# Fitting a minibinder to enoyl-CoA hydratase

This site on enoyl-CoA hydratase poses two chemical problems at once. It offers a β-strand whose backbone can accept and donate hydrogen bonds, and it surrounds that strand with largely hydrophobic helices. A binder has to satisfy the polar groups while covering the nonpolar ones. Ours is a 69-residue minibinder that approaches with a β-sheet and a helix.

Target sequence: MSDEDVKRNIYKIGEIFTMVDQLPQPTIAAINGFAFGGGMELALACDFRVAAAGTQMGLTETSLAIIPGAGGTQRLPRLIGQAKALELILTARRLKAEEALEYGLITAVVKKESLLDECMKFADMMLANGPVALQQAKYAVKQGMNADLQTGLQIERKAYEVTIPTEDRLEALAAFGEKRKPNFKGK

Starting binder: MKIKKEIELEDGITIFEWEAEGLKFIGIKKNGIPVLLIDDLDNVKIDEKVLEFLEEVVEYMKEEVKKNQ

Folding the sequences together gives this model.
């Protein structure tokens, strides 16, 4: 590949990972093996990361005389702080799942044979809630974090306003008064 | 755009799968709002086929949200 082909390729990867990051739905990366390079960067574009015990992960591109080119230099420090992100990137070292949990890179370490089931249980907890509210809360958190606090609070206000006229909000009030589980429809 | 398998479970829960080039993506949706799982992140190489597949998945997920607005 020419230098221009390499450049075009990494730009495309970055654009697609941004599209994943900006999905309105919650996203979970299930890491059932080794996640390095672009695979790790895809996982970083998701909202949550769950790893099987015995896996390793990292951003090892500097060992290849390049850098993480699809968001790793930006998403990793925003997640685990600058010093730990620089440690991982500049040493190109591999983290075991338990270290990744301690660093805040992943939310849980589970048995390999249980990984999908544990991810599905986590998804079910989110799915028990109002779908519009989930999307708006995710939007408010993620977009608000890209701005100063005052701007973020205005983003939150607009996201909250989207939930006010929903049928689900009225259903939740009715279900509470009737001491039953709400039946959310996503509208 | 290409859902390989869709299984309907209780209470309106649906599991759907995409597979390509040894990669498996699993989504769970309820009432038209999917939660995207990206499974099999073991030595994934982000090549042209993976990128095309991811773009199709993302476009599908965006369209699902529009249908509920």
């Amino acid at each position: 590949m020419s230098d221009e082909d390499v450049k075009r390729n990494i730009y495309k990867i970055g654009e697609i990972f941004t599209m994943v990051d900006q999905l309105p739905q919650p996203t979970i990366a299930a890491i059932n093996g080794f996640a390095f390079g672009g695979g790790m960067e895809l996982a970083l574009a998701c909202d949550f990361r769950v790893a099987a015990a015995g896996t390793q992960m990292g951003l090892t591109e500097t060992s290849l005389a390049i850098i993480p080119g699809a968001g790793g230099t930006q998403r990793l420090p925003r997640l685990i702080g600058q010093a730990k992100a620089l440690e991982l990137i500049l040493t190109a070292r591999r983290l075991k799942a338990e270290e990744a949990l301690e660093y805040g890179l992943i939310t849980a370490v589970v048995k390999k044979e249980s990984l999908l089931d544990e991810c599905m249980k986590f998804a079910d907890m989110m799915l028990a809630n109002g779908p519009v509210a989930l999307q708006q809360a995710k939007y408010a958190v993620k977009q608000g974090m890209n701005a100063d606090l005052q701007t973020g609070l205005q983003i939150e206000r607009k996201a909250y306003e989207v939930t006010i006229p929903t049928e689900d909000r009225l259903e939740a009030l009715a279900a509470f008064g009737e001491k039953r589980k709400p039946n959310f429809k996503g509208k | 755009m290409k859902i390989k398998k869709e299984i309907e479970l209780e209470d309106g829960i649906t599991i759907f799968e995409w597979e390509a080039e040894g990669l498996k993506f699993i989504g769970i949706k309820k009432n038209g709002i999917p939660v995207l799982l990206i499974d099999d992140l073991d030595n994934v190489k982000i090549d042209e086929k993976v990128l095309e597949f991811l773009e199709e998945v993302v476009e599908y997920m965006k369209e699902e949200v529009k249908k509920n607005q």

Every structure and outcome here is computed rather than measured. Each mutant is built on, and compared with, the best design so far, called the incumbent.

## Val35Ile/Leu36Phe

Predicted affinity for the Val35Ile/Leu36Phe mutant stays about the same. Both positions lie in the binder's fourth strand, which pairs with the target. Ile35 keeps the target's Pro26 and Leu127 but loses Ala123. Leu36 makes backbone hydrogen bonds to the target's Pro26 and Ile28, whereas Phe36 only grazes Pro26. The contacts do not explain why this costs so little. The starting design remains the incumbent.

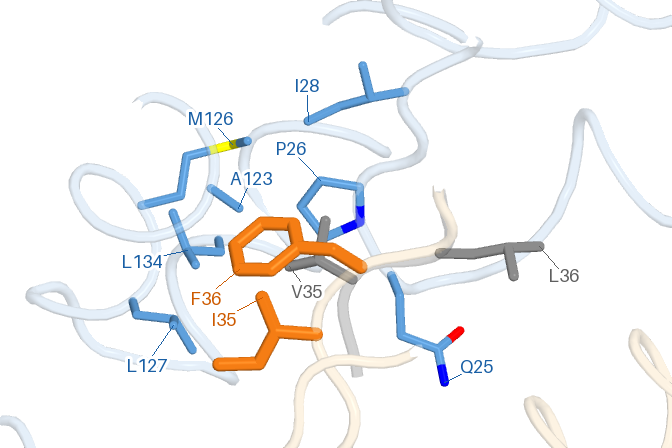
Val35Ile/Leu36Phe near the target's Pro26, Ile28 and Leu127, with old side chains gray, new ones orange and target residues blue. Each close-up shows one of several predicted models, with close polar atoms joined by dashes; the description keeps to bonds found in a majority of the models.

## Asn68Asp

With Asn68Asp, the modelled complex seems just as tightly bound. At the end of the binder's helix, Asn68 brushes the target's Gly186 and Lys187, and Asp68 brushes only Gly186. The new charge forms no salt bridge, and the mutation is dropped.

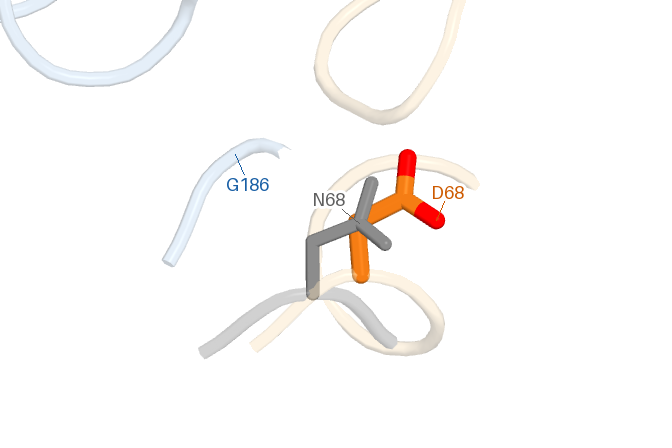
Asn68Asp beside the target's Gly186.

## Asp42Asn/Val58Leu

The Asp42Asn/Val58Leu mutant is predicted to bind much like the incumbent. In the binder's loop, Asn42 preserves the aspartate's contact with the target's Gly33 and its hydrogen bond to the Phe34 backbone. In the helix, Leu58 covers the same target residues as valine: Met19, Val20 and Leu23. Both appear to do the old job, and neither is kept.

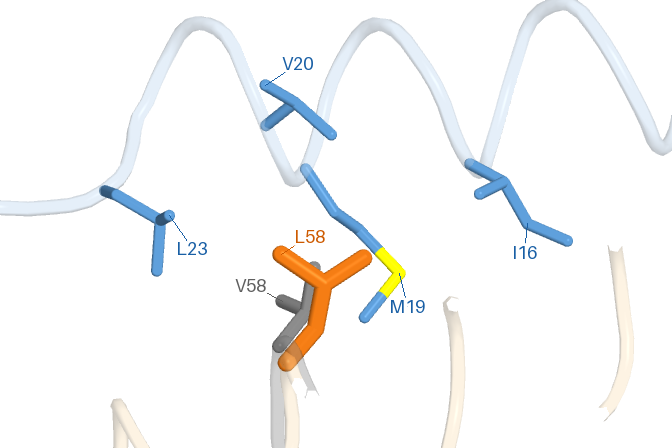
Val58Leu among the target's Ile16, Met19, Val20 and Leu23.

## Lys30Ser/Glu59Leu

On this target, Lys30Ser/Glu59Leu is a probable wash in predicted binding. Shortening Lys30, in the binder's third strand, gives up most of its contact with the target's Leu127. In the helix, Leu59 settles against the target's Met19, which glutamate only skims. The loss and gain may cancel, or both may be minor. The incumbent stands.

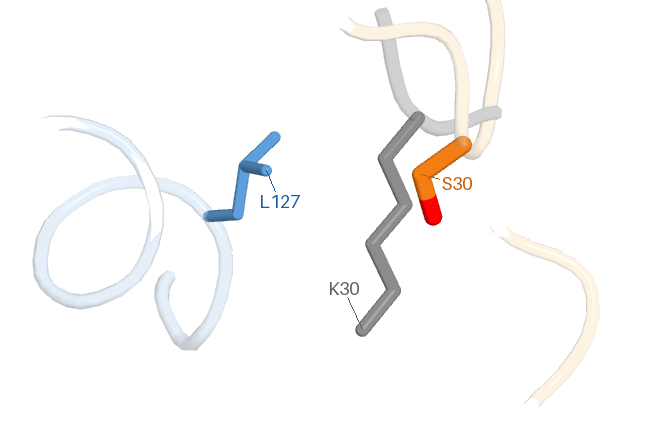
Lys30Ser next to the target's Leu127.

## Ile46His

Predicted affinity for the Ile46His mutant goes down. Ile46, in the loop before the binder's helix, nestles against the target's Ile13, Phe17 and Gly38. The mutant cannot be placed reliably, so there are no new contacts to read. A polar, flat imidazole probably suits this greasy recess poorly, and isoleucine stays.

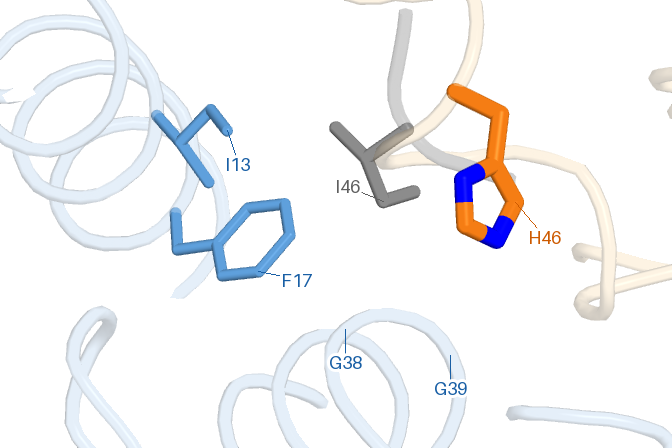
Ile46His with the target's Ile13, Phe17, Gly38 and Gly39.

## Leu36Lys

With Leu36Lys, the complex is predicted to be more loosely bound. Besides pairing through its backbone, the binder's Leu36 rests on the target's Thr27; with lysine, the binding geometry becomes uncertain. Since phenylalanine is tolerated here alongside Val35Ile, the likely difficulty is bringing a charge into the strand junction. Lysine is discarded.

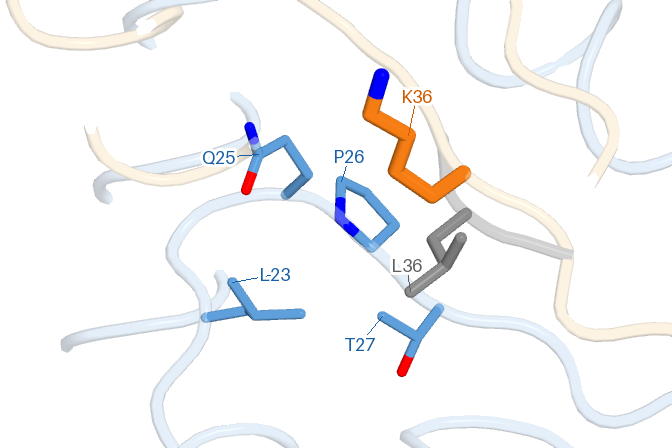
Leu36Lys near the target's Leu23, Gln25, Pro26 and Thr27.

## Leu36Ala/Asp39Ile

The Leu36Ala/Asp39Ile mutant is predicted to bind far more tightly and becomes the incumbent. Both mutations sit in the pairing strand. Asp39 only skirts the target's Ala30 and Asn32, but Ile39 makes backbone hydrogen bonds to the target's Ile28 and Ala30 and lies against Cys46. Ala36 retains just light contact with the target's Gln25, Pro26 and Ala123.

Notice that the strand has slipped by one residue. The binder's Ile39 takes over the role of Ile38, and its Leu37 takes over the backbone pairing of Leu36. Its Leu41 now pairs with the target's Ala30, Asn32 and Gly33 and touches Leu42 and Ala43. Isoleucine favors β-structure and is easier to bury than aspartate, while a small residue at 36 may ease the shift. Neither mutation is tested alone, so the credit belongs to the pair.

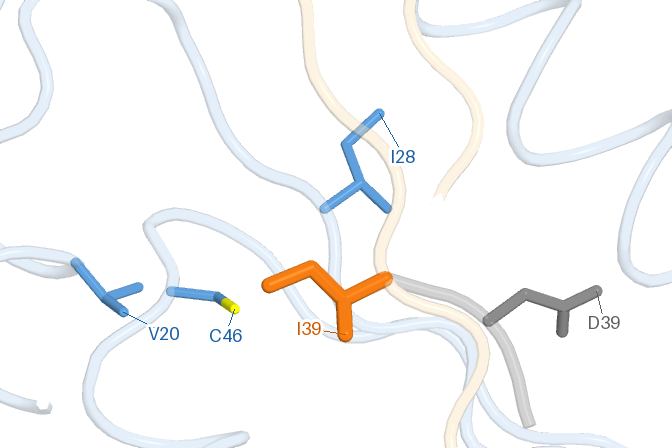
Asp39Ile with the target's Val20, Ile28 and Cys46, the old binder laid onto the new pose.

## Ile26Val/Lys62Val

In the predictions, Ile26Val/Lys62Val amounts to no real change. Val26, in the binder's third strand, still reaches the target's Leu116. In the helix, Lys62 leans on the target's Leu23, whereas the shorter Val62 only grazes Leu23 and Pro24. Neither site seems to depend on the longer side chain, and the incumbent is unchanged.

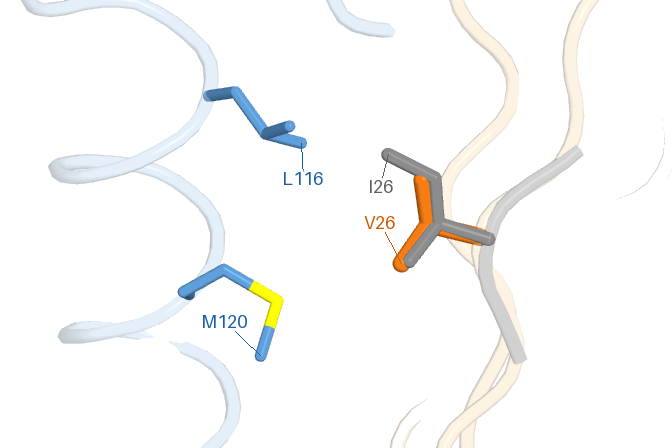
Ile26Val beside the target's Leu116 and Met120.

## Val35Phe/Leu41Met

Predicted affinity for the Val35Phe/Leu41Met mutant holds level. On the pairing strand, Phe35 adds the target's Met126 and Leu134 to valine's partners, Leu127 and Pro131. Met41 reproduces leucine's backbone bonds and its contacts with the target's Leu42 and Ala43. The binder's Asn31 and Asn68 lose hydrogen bonds, perhaps offsetting the extra coverage. Neither mutation goes forward.

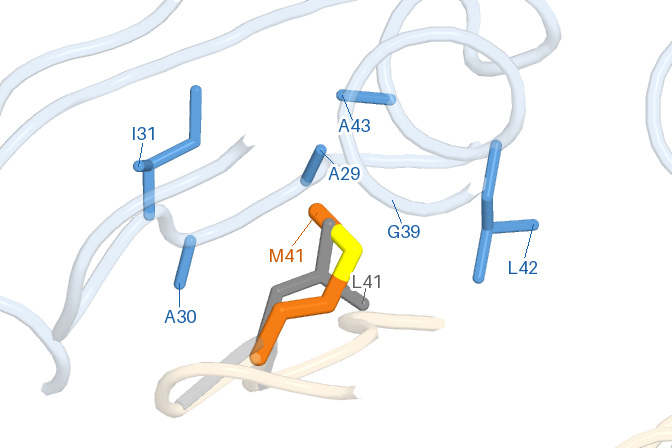
Leu41Met among the target's Ala29, Ile31, Leu42 and Ala43.

## Ile28Arg/Glu48Ser

With Ile28Arg/Glu48Ser, the computed complex looks about as tight as before. The binder's Ile28, in its third strand, covers the target's Met120 and Leu127. Arg28 keeps Leu127 and exchanges Met120 for a salt bridge with Asp124, plausibly an even trade. Helix position 48 makes no lasting target contact as either residue. The pair is set aside.

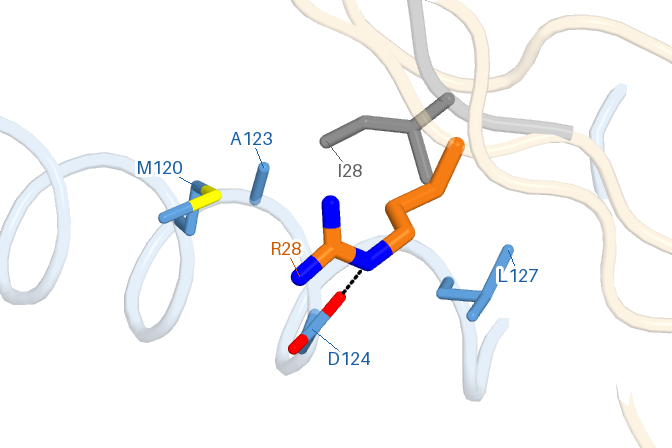
Ile28Arg with the target's Met120, Asp124 and Leu127.

## Asp42Ser

The Asp42Ser mutant is expected to bind just like the incumbent. Since the strand shift, this binder loop position only brushes the target's Asn32 and Gly33, and serine does likewise. The binder's Asp40 loses its hydrogen bond to Asn32, and Leu41 its backbone bond to Gly33, without evident cost. Asp42 stays.

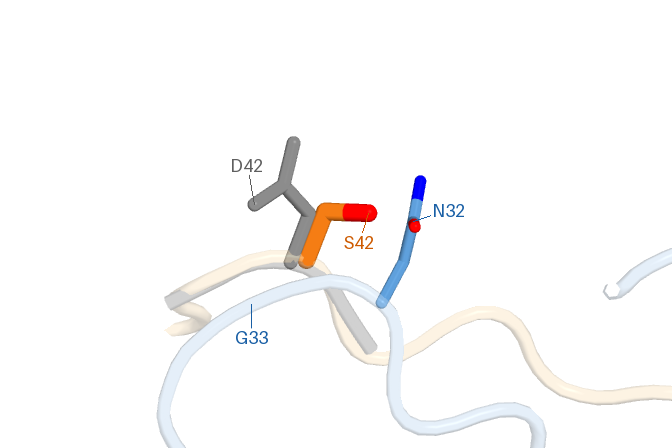
Asp42Ser near the target's Asn32 and Gly33.

## Ile46Asn/Val65Met

For Ile46Asn/Val65Met, the prediction is a large impairment. In the binder's loop, Asn46 still meets the target's Ile13 and Gly38 but loses Phe17. In the helix, Met65 keeps the target's Pro24 and swaps Gln25 for Gln135. Given the histidine result, a polar group in the hydrophobic recess is the likelier cause, although Met65 may contribute. Both are rejected.

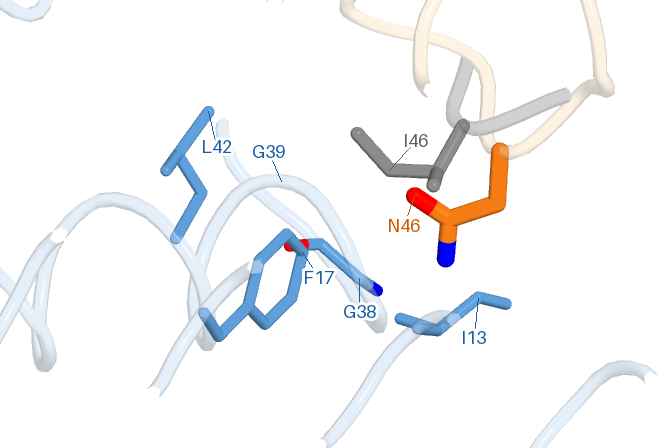
Ile46Asn with the target's Ile13, Phe17, Gly38 and Leu42.

## Pro34Ser

Predicted affinity for the Pro34Ser mutant goes up, making it the incumbent. Near the start of the binder's pairing strand, Pro34 only skims the target's Gln25 and Gln135, whereas Ser34 hydrogen-bonds to Gln25. Serine supplies a hydroxyl and a backbone NH, both absent from proline, and relaxes the backbone constraint. These benefits apparently outweigh the binder's lost contacts from Val35 to the target's Pro131 and from Asn68 to Gly186.

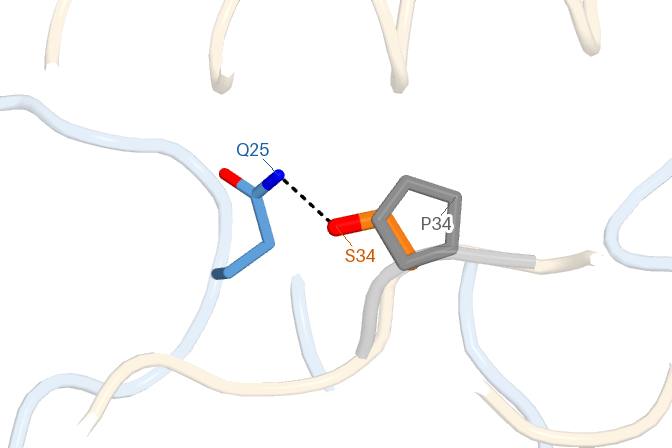
Pro34Ser beside the target's Gln25.

## Leu41Ile/Val44Arg

With Leu41Ile/Val44Arg, the modelled complex seems far more loosely bound. The binder's Ile41 keeps leucine's backbone bonds and its contacts with the target's Leu42 and Ala43. In the following loop, Arg44 grazes the target's Gly39, as valine does. The binder's Asp40 lets go of the target's Asn32, but that hydrogen bond is lost harmlessly with Asp42Ser, so the contacts leave the drop unexplained. Branching near the backbone at 41 or charge at 44 could be responsible. Neither is kept.

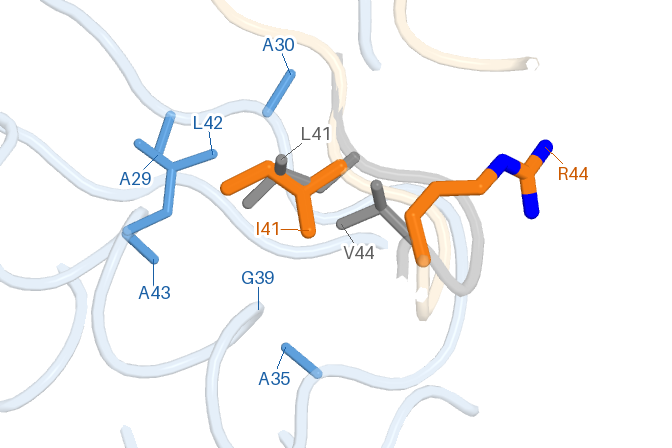
Leu41Ile/Val44Arg among the target's Ala29, Ala30, Gly39, Leu42 and Ala43.

## Leu54Phe

The Leu54Phe mutant is predicted to bind more loosely. From the binder's helix, Leu54 fits among the target's Ile16, Phe17, Val20 and Leu42. Phe54 loses Phe17, and the binder's nearby Val58 loses Val20. The rigid ring is probably too bulky and displaces the helix, so leucine stays.

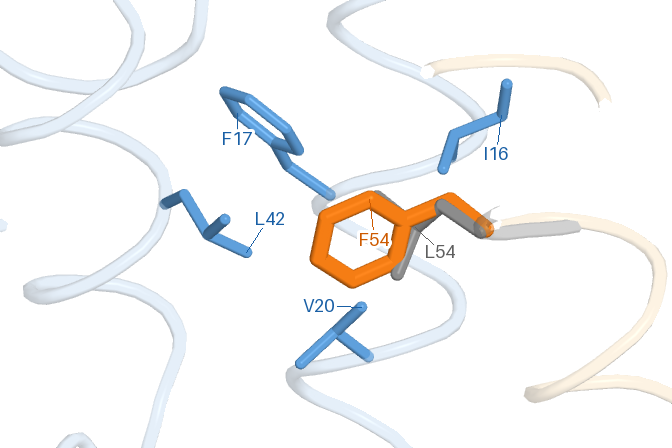
Leu54Phe among the target's Ile16, Phe17, Val20 and Leu42.

## Lys62Leu

Lys62Leu is a probable wash in computed affinity. In the current incumbent, this helix lysine lightly touches the target's Met19 and Leu23. Leucine sits more fully against Leu23 and Pro24, while the binder's Glu59 loses Met19. As with valine, a nonpolar residue at this apparently peripheral position brings no net gain, and it is not adopted.

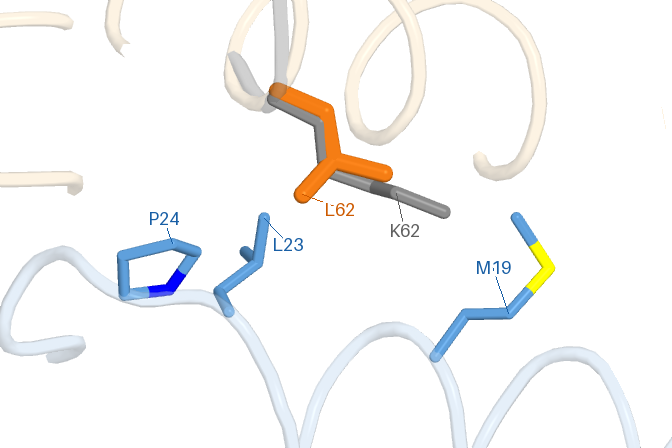
Lys62Leu near the target's Met19, Leu23 and Pro24.

## What this target wants

The best design carries Pro34Ser/Leu36Ala/Asp39Ile. It is predicted to bind far better than the starting design, with a confidently modelled interface.

Final binder: MKIKKEIELEDGITIFEWEAEGLKFIGIKKNGISVALIIDLDNVKIDEKVLEFLEEVVEYMKEEVKKNQ

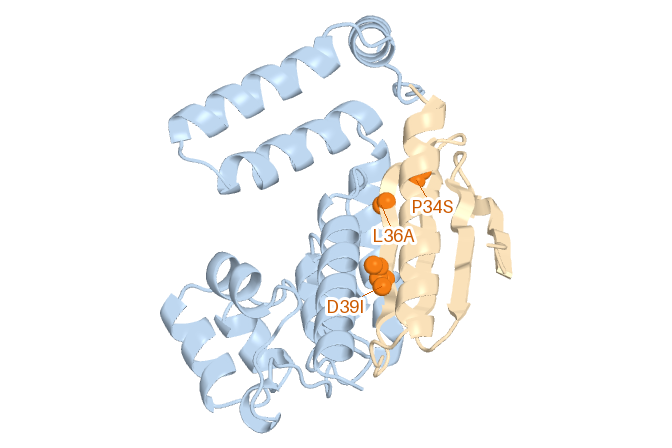
The whole final complex, with the target pale blue, the binder pale orange and side chains that differ from the start as orange spheres.

The predictions favor a binder strand paired through Leu37, Ile39 and Leu41 with the target's backbone from Pro26 to Gly33. That arrangement comes with a small residue at binder position 36 together with a hydrophobic, strand-forming one at 39. Position 41 accepts leucine or methionine, and 34 does better with serine, which can hydrogen-bond to the target's Gln25.

They also favor well-fitted aliphatic side chains alongside the strand. The binder's Ile46, Leu54 and Val58 cover the target helix running through Ile13, Phe17 and Val20, with Leu51 and a salt bridge from Glu55 to the target's Lys12 present but untested. On the other flank, the binder's Ile26, Ile28, Val35 and Ile38 meet the target helix from Leu116 to Leu127. The substitutions tried on that flank are tolerated, as are those at binder positions 42, 62 and 68.

The predictions argue against polar residues at binder position 46, an aromatic ring at 54, lysine at 36 in the starting register, and Leu41Ile combined with Val44Arg. They favor correct strand register and close fit over simply adding hydrophobic bulk.